Mutations in an antibody Fv modelled against a Sulfuricurvum cofactor biosynthesis domain

An aspartate at the start of a strand sits at the centre of the binding site, with a short loop on one side and a helix nearby. It belongs to the target, a dinitrogenase iron-molybdenum cofactor biosynthesis domain-containing protein from Sulfuricurvum. Every structure and binding effect described here is computed, not measured.

Target sequence: MIAIPIESPEGAPMSSKLFGNAKYFALYDPATDRHTLVSNEGCGNGIKTAAFLLERGATSALYGFLGDGPFHTMIRGGMKVFWLGRKTMRLQEAIRCALKGQLVEVTPDNASLYLDPGTDAGACTCGCSHD

Starting Fv: VH: QVQLVQSGAEVKKPGASVKVSCKASGYTFTDHHINWMRQAPGQGLEWMGWIRPDTEYTTYADKFQGRVTFTLDTSISTAYMELSRLRSDDTAVYYCARALRSIDGGISYIDIWGQGTLVTVSS VL: DVVMTQSPLSLPVTLGQPASISCRSSQSLLSIGIDNFLHWYLQKPGQSPQLLIYLASNRYSGVPDRFSGSGSGTDFTLKISRVEAEDVGVYYCMQDLQMPQTFGQGTKLEIK

Backbone model:
């Protein structure tokens, strides 16, 4: 399954630039062309977010901004990681880009070009519930 | 009016390949998926897999993995199914079918079928 | 694979009488507690299948209202309130929740 961070589960979902601070993910299954919208149980922590996605059976994840910790957690867990770029897009467009192979795969070899250390733990208090 | 029109019946020998065409009309070809099924004489329906015309992404049923290939020519709104290394038990009517896909991608179901293409495999 | 079991496999019916076809899946077809990914098709003699009911209970466009679907989870029913001569054929249930997509064995409806 492909994990995609989203801003809101309502209407036509948009991708989120956030990863660890994203409130929600879409878990998309290419074999059925279906997705489920899930609350991020690791919200507020990139490493816990990565662990949550691994527990849910994700085999790849898309991201806008991603720190080193969650990246290495996902790679060690056998996930592939793909960069969406810095802009939000419709969930269905993000899916289409992933299926067409249009996204940059981020690996340990190129991670210095695409990762954003500290951005998921930055000053942004996204819609994640801490209370 | 939505239609899927398939190529005509074929007779093949064991070990050969067959390529069935499926021409769509009456809708935007890239908006909906194309599924392939078969039905052996006097038997039920068997799903072979599907192709997503907007991305060319394919999913094959495990039983056919390695022997079947789905392709497209979007310029003429046509899908193709090629089955290789044919055996006598591949004798069946082969169907293409459209899976209607919602704009949001959350719901999909097969709604329109082609007329079927009989493929007979005999020595 | 999800096994779809239909009952009966042969259904002789008197014209104008009701008919009922059962379909049971080996696994729940209810996704997220909302939709049942179960569909009903009719294959008339010498024709390709045609969709009757999608997502367990929704009639497809152009399907007469004498056809209705019900059920949830693993047990599903197709009903015809009054059988007409044009209803003759083989009825299939099909699930597309899990790969591979699978069909029931078929129920052959005939007029007595």
């Amino acid at each position: 399954m492909i994990a995609i961070p989203i801003e809101s589960p309502e209407g036509a979902p948009m991708s989120s630039k956030l990863f660890g601070n994203a409130k929600y993910f879409a878990l998309y299954d290419p074999a059925t062309d279906r997705h489920t919208l899930v609350s991020n149980e690791g919200c507020g922590n990139g490493i816990k977010t990565a662990a949550f996605l691994l527990e849910r059976g994700a085999t790849s994840a898309l991201y806008g901004f991603l720190g080193d910790g969650p990246f290495h957690t996902m790679i060690r867990g056998g996930m592939k990681v793909f960069w969406l770029g810095r802009k939000t897009m419709r969930l269905q467009e993000a899916i289409r880009c992933a299926l067409k192979g249009q996204l940059v795969e981020v690996t340990p070899d190129n991670a210095s070009l695409y990762l954003d250390p500290g951005t998921d733990a930055g000053a942004c208090t996204c819609g994640c519930s801490h209370d | 009016q939505v239609q899927l029109v398939q190529s005509g019946a074929e007779v093949k020998k064991p070990g050969a390949s067959v390529k069935v065409s499926c021409k769509a009309s009456g809708y935007t070809f890239t908006d909906h998926h194309i599924n392939w099924m078969r039905q052996a004489p006097g038997q039920g329906l068997e799903w072979m897999g599907w192709i997503r015309p907007d991305t060319e992404y394919t999913t094959y049923a495990d039983k056919f993995q390695g022997r079947v290939t789905f392709t497209l020519d979007t310029s003429i709104s046509t899908a193709y199914m090629e089955l290789s290394r044919l055996r006598s038990d591949d004798t069946a009517v082969y169907y293409c079918a459209r899976a209607l896909r919602s704009i949001d991608g959350g719901i999909s179901y097969i709604d329109i079928w082609g007329q079927g293409t009989l493929v007979t495999v005999s020595s | 694979d999800v096994v779809m079991t239909q009952s009966p496999l042969s259904l002789p019916v008197t014209l104008g009488q009701p008919a009922s076809i059962s379909c049971r899946s080996s696994q729940s077809l209810l996704s997220i507690g909302i939709d049942n990914f179960l569909h009903w098709y009719l294959q008339k003699p010498g024709q390709s299948p045609q969709l009757l009911i999608y997502l367990a209970s929704n009639r497809y466009s152009g399907v007469p209202d004498r056809f209705s679907g019900s059920g949830s989870g693993t047990d599903f029913t197709l009903k015809i309130s009054r059988v007409e001569a044009e209803d003759v054929g083989v009825y299939y249930c099909m699930q597309d929740l899990q790969m591979p997509q699978t069909f029931g064995q078929g129920t052959k409806l005939e007029i007595k």

Numbering is sequential along each chain, and binder residues are labelled VH or VL. In the starting model, target D33 forms salt bridges with VH R52 and VH R101 and a hydrogen bond with VH H33, while VH W50 lies against it. CDR-H2 spans the target's loop and helix, and VL D96 pairs with target R34.

The first mutant, VH R101K/G105Y in CDR-H3, is a predicted setback relative to the starting design. The arginine links target D33 to Q92, and the glycine grazes target H35 and Q92. The mutant cannot be placed reliably. Lysine may keep the charge without bridging as well, or tyrosine may crowd the site.

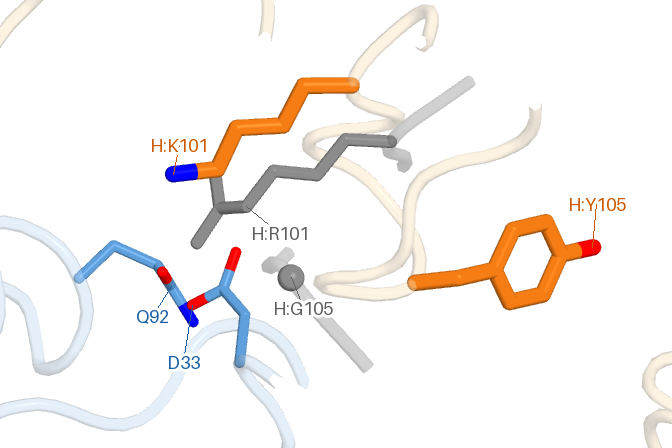
VH R101K/G105Y near target D33 and Q92, with old side chains gray, new ones orange and target residues blue. Here and below, any dashes link polar atoms that lie close in one sampled model; a bond that most other predictions lack is treated as absent in the text.

Introducing VH T55L gives a decline in predicted binding. This CDR-H2 threonine rests on the target helix at R96, L99 and K100. No dependable pose emerges with leucine, which may be too bulky for the same fit.

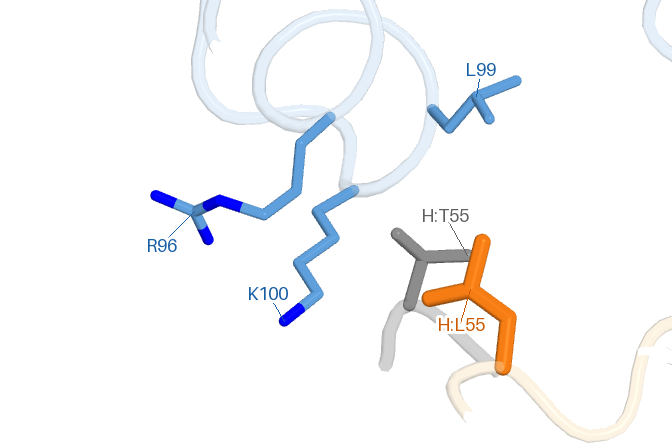
VH T55L beside target R96, L99 and K100.

Modelled binding with VH H33N worsens. The CDR-H1 histidine both hydrogen-bonds to target D33 and lies against it. The smaller asparagine could keep the bond but would plausibly cover less surface, although the mutant's placement is too uncertain to show this.

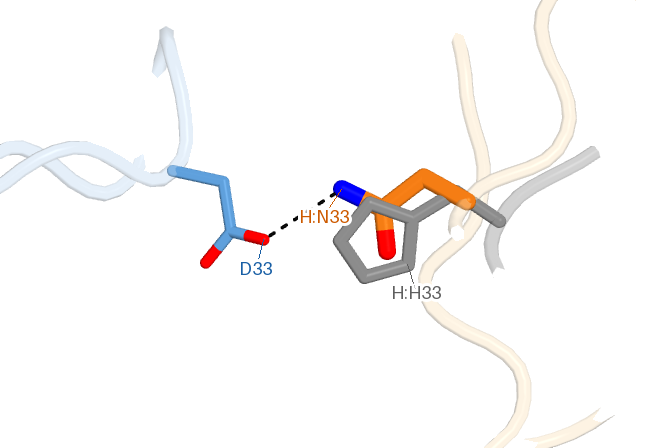
VH H33N beside target D33.

For VL I34G, the prediction is that binding improves, and this mutant becomes the incumbent, the design on which further mutations are made. Neither residue at this CDR-L1 position touches the target consistently, so contacts do not explain the gain.

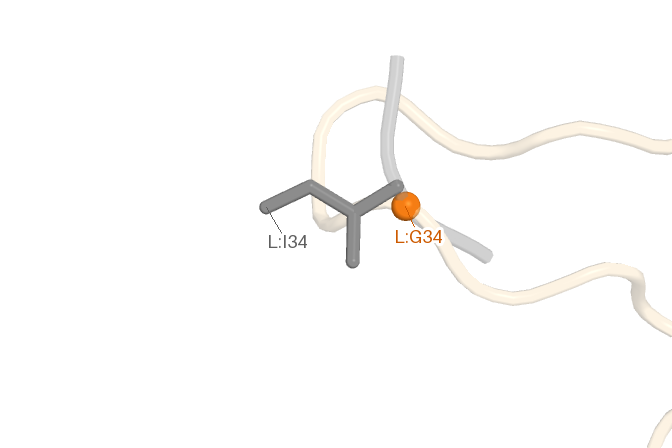
VL I34G, with no target residue near enough to draw.

Introduced into the incumbent, VH D104S/G105H produces a large loss in predicted binding. The backbone of VH D104 hydrogen-bonds to target Q92, and the glycine skims target D33 and Q92. The mutant has no trustworthy pose. Serine retains the same backbone groups, so an altered CDR-H3 shape or crowding by histidine may be responsible.

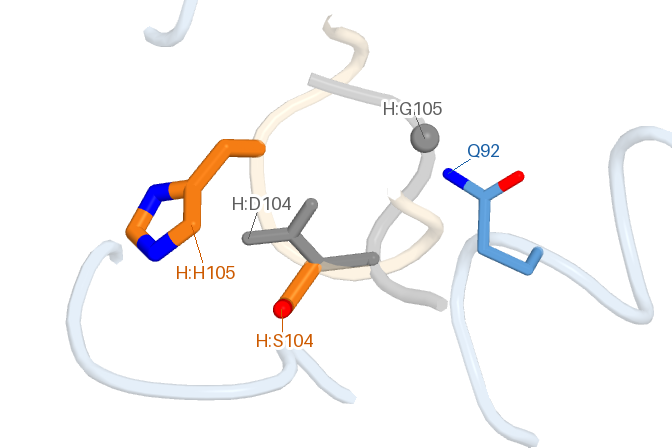
VH D104S/G105H laid onto the incumbent's pose, with target Q92.

The VH G106E/VL I32S mutant is predicted to bind more strongly than the incumbent and replaces it. VH position 106, in CDR-H3, has no persistent contact before or after, and the CDR-L1 serine brushes target T36 as the isoleucine does. More polar loop surfaces may help, but the contacts offer no explanation, and neither mutation is tested alone.

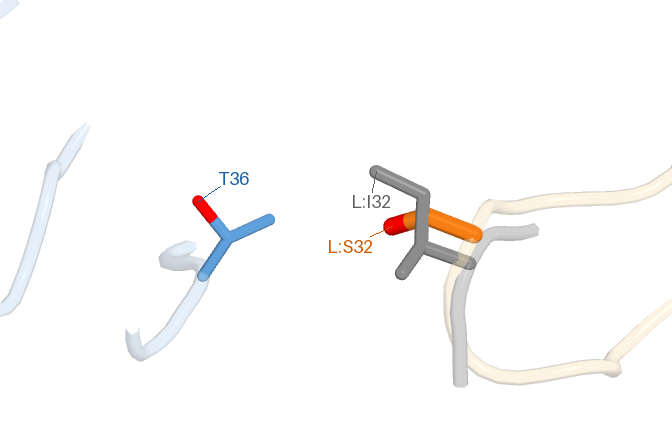
VL I32S beside target T36.

VH R101F/VL F37T is a large predicted setback. Phenylalanine cannot reproduce the arginine's salt bridge to target D33 or its hydrogen bond to Q92, though it removes a positive charge close to target R96. In CDR-L1, threonine replaces a ring that lies against target R34. With the mutant's position unresolved, either loss could matter.

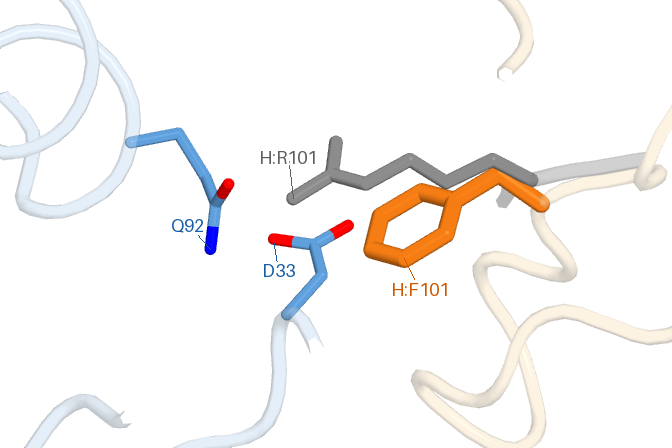
VH R101F laid onto the incumbent's pose, with target D33 and Q92.

Introducing VH T59I brings a decline in computed binding. The CDR-H2 threonine touches target A31. Isoleucine reaches both A31 and P30, but VL M99 loses its contact with target T32. The extra hydrophobic bulk may disturb how the two chains share this loop.

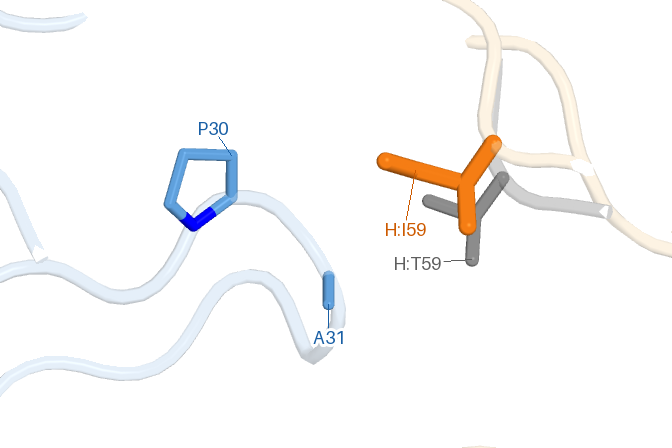
VH T59I beside target P30 and A31.

Predicted binding with VH W50Q worsens sharply. The CDR-H2 tryptophan covers target A31, T32 and D33 and hydrogen-bonds to the A31 backbone. Glutamine can also donate a hydrogen bond, yet it yields no reliable pose, which suggests that the broad ring matters.

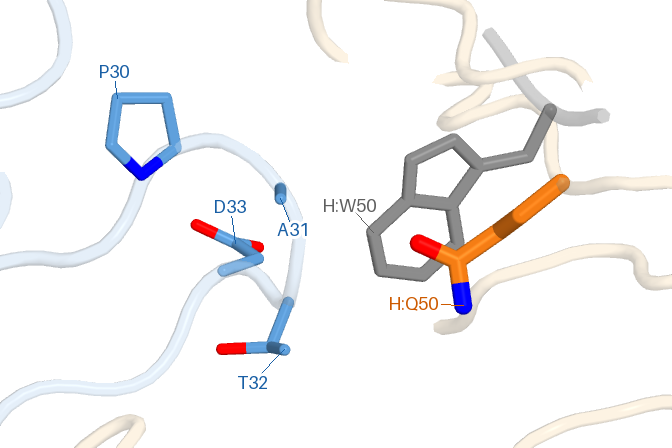
VH W50Q with target P30, A31, T32 and D33.

For VH H33N/R52K, modelled binding holds about steady, and the incumbent stays. Asparagine keeps the hydrogen bond to target D33 without the histidine's packing. In CDR-H2, lysine keeps the salt bridge to target D33 and the contact with L99, and also packs against D33. It lacks the arginine's hydrogen bond to target Y28 and its closeness to the like-charged R96.

Elsewhere, the backbone of VH D104 switches from target Q92 to H35, which the VH G105 backbone also engages. VH R101 is no longer close to target R96, and VH T59 leaves target A31. These exchanges may offset the cost seen with VH H33N alone in the starting design.

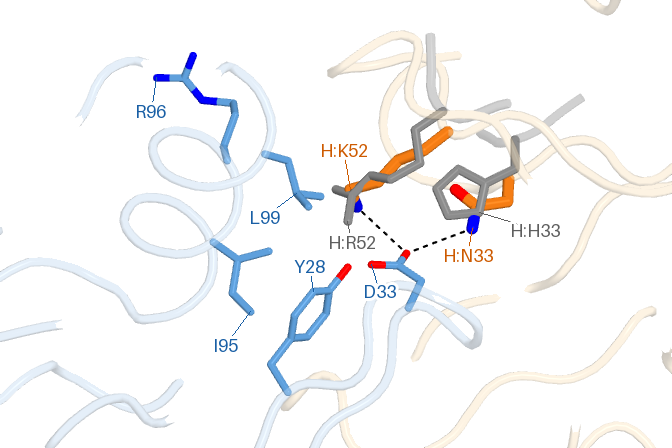
VH H33N/R52K with target Y28, D33, I95, R96 and L99.

Introduced into the incumbent, VH W50L/R101T produces a large loss in predicted binding. It removes both the ring covering the target loop and the arginine joining target D33 and Q92, and no credible pose remains. The smaller, uncharged replacements probably fill neither role, though their effects cannot be separated.

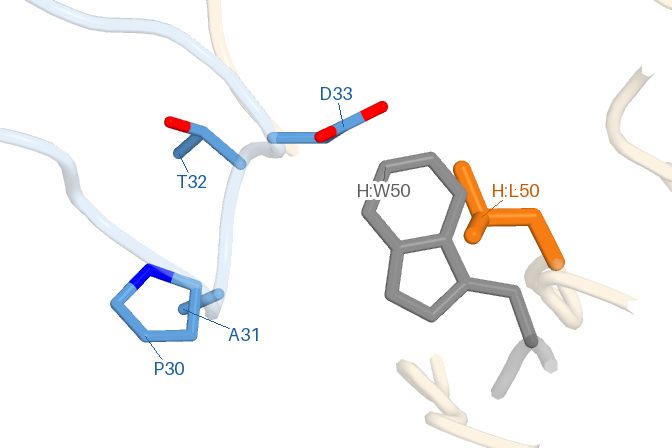
VH W50L with target P30, A31, T32 and D33.

The VH H33N/R52Q mutant is expected to bind far less strongly than the incumbent. It cannot be positioned with confidence, and it differs from the roughly neutral VH H33N/R52K only in having glutamine for lysine. Glutamine cannot form a salt bridge to target D33, so positive charge at VH 52 appears important, at least alongside VH N33.

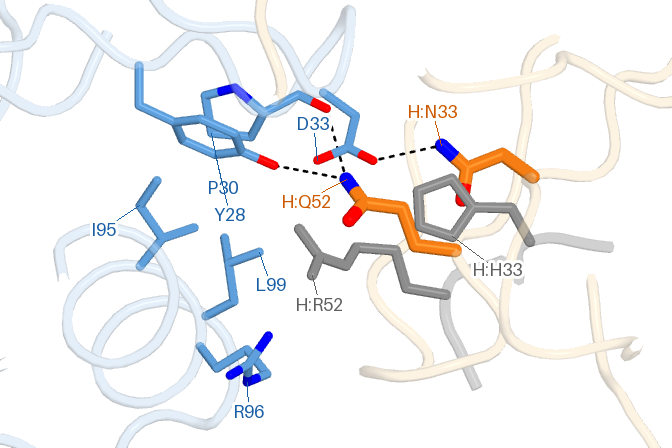
VH H33N/R52Q with target Y28, P30, D33, I95, R96 and L99.

VH I103G/VL M99Y is a predicted improvement and becomes the incumbent. In CDR-H3, glycine only grazes target Q92, as isoleucine does. In CDR-L3, tyrosine rests on target A31, whereas methionine touches both A31 and T32. VH R101 also ceases to lie close to target R96, so reduced repulsion may contribute, but neither mutation can be credited alone.

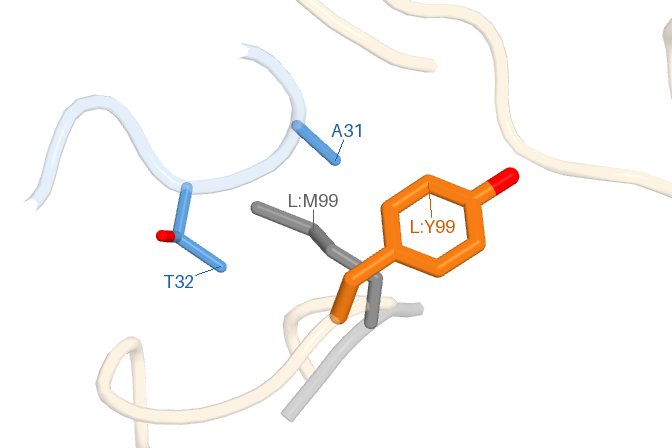
VL M99Y beside target A31 and T32.

Introducing VH T55L/VL Y99L gives a steep decline in computed binding. VH L55 keeps target L99 and K100 but loses R96, and VH R52 loses its contact with target L99. The VL leucine touches target T32 as well as A31. A poorer fit on the helix would agree with the earlier result for VH T55L, although removing the tyrosine may add to the cost.

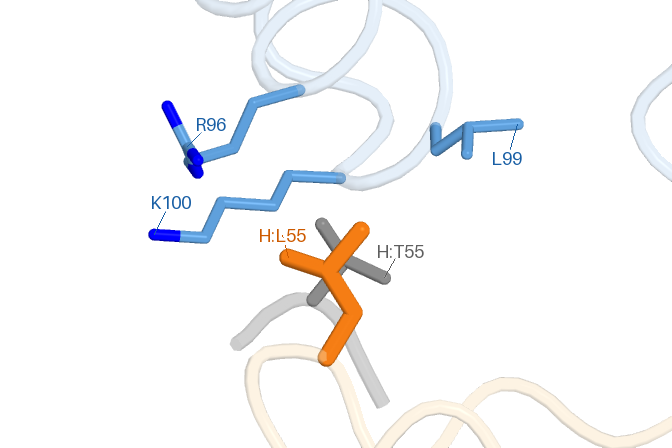
VH T55L with target R96, L99 and K100.

Predicted binding with VH D54E/T55N worsens greatly. In the incumbent, VH D54 lies against target R96, and VH T55 against target R96, L99 and K100. The mutant's contacts are uncertain. Because charge is conserved, side-chain length or shape in CDR-H2 is the likelier cause.

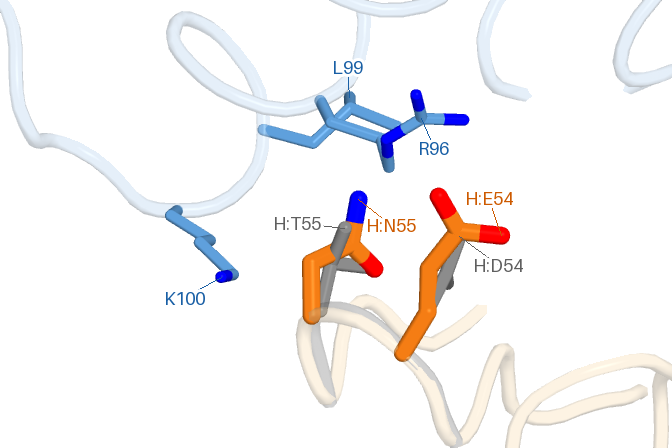
VH D54E/T55N laid onto the incumbent's pose, with target R96, L99 and K100.

For VH W50V/VL Y99H, modelled binding deteriorates severely. Valine cannot supply the tryptophan's hydrogen bond to the target A31 backbone and offers less surface to D33, while histidine replaces the tyrosine on target A31 with a smaller ring. No firm pose results, so weaker coverage of the loop remains an inference.

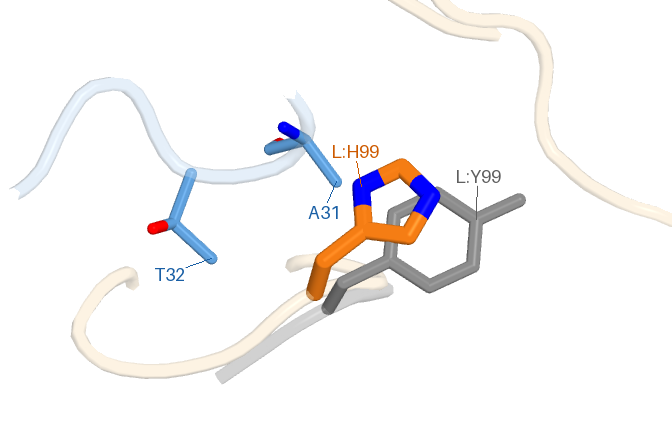
VL Y99H laid onto the incumbent's pose, with target A31 and T32.

Introduced into the incumbent, VH T55D/G105T produces a large loss in predicted binding. Aspartate might seem suited to target R96 and K100, but the threonine it replaces also touches the hydrophobic target L99. At VH 105, a branched side chain may distort the loop where glycine passes target D33 and Q92. The mutant is too poorly placed to distinguish these possibilities.

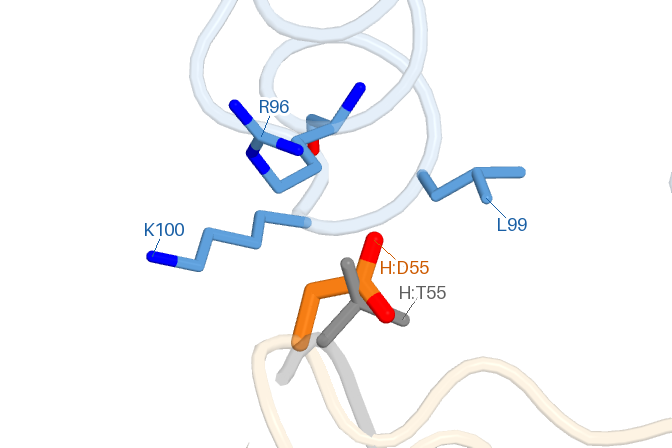
VH T55D laid onto the incumbent's pose, with target R96, L99 and K100.

The best design overall carries VH I103G/G106E and VL I32S/I34G/M99Y. Its predicted binding is far better than that of the starting Fv, and its interface is modelled with moderate confidence.

Final Fv: VH: QVQLVQSGAEVKKPGASVKVSCKASGYTFTDHHINWMRQAPGQGLEWMGWIRPDTEYTTYADKFQGRVTFTLDTSISTAYMELSRLRSDDTAVYYCARALRSGDGEISYIDIWGQGTLVTVSS VL: DVVMTQSPLSLPVTLGQPASISCRSSQSLLSSGGDNFLHWYLQKPGQSPQLLIYLASNRYSGVPDRFSGSGSGTDFTLKISRVEAEDVGVYYCMQDLQYPQTFGQGTKLEIK

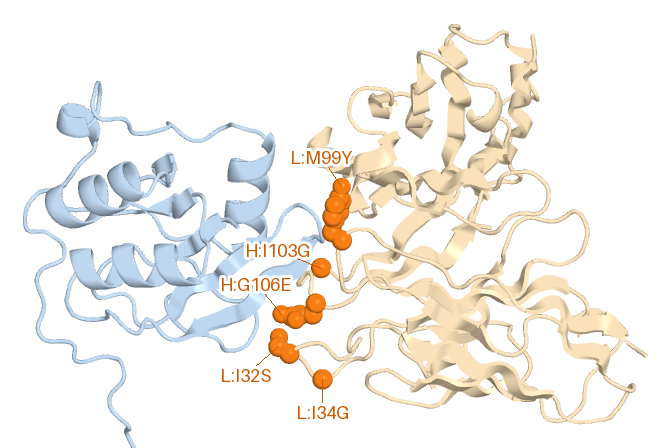
The final complex, with the target pale blue, the binder pale orange and side chains that differ from the start as orange spheres.

The predictions favor a binder that surrounds target D33 with positive charge and hydrogen-bond donors. This means arginine at VH 101, which also reaches target Q92, and histidine at VH 33 with arginine at VH 52, although asparagine and lysine together do about as well as that pair. On the target loop they favor tryptophan at VH 50 and threonine at VH 59, which hydrogen-bonds to the target P30 backbone in the final model. Against the helix they favor the compact VH D54 and VH T55. VH Y57 touches target P30 and L99, and VL F37, D96 and L97 hold target R34 through packing and a salt bridge, though none of these is varied alone.

Around this core, the predictions favor glycine at VL 34, glycine at VH 103 paired with tyrosine at VL 99, and serine at VL 32 paired with glutamate at VH 106, which hydrogen-bonds to target H35 in the final model. They disfavor smaller residues at VH 50, leucine at VH 55 and isoleucine at VH 59. On the evidence of combined mutations only, they also disfavor removing the positive charges beside target D33, placing asparagine or aspartate at VH 55, and adding a side chain at VH G105.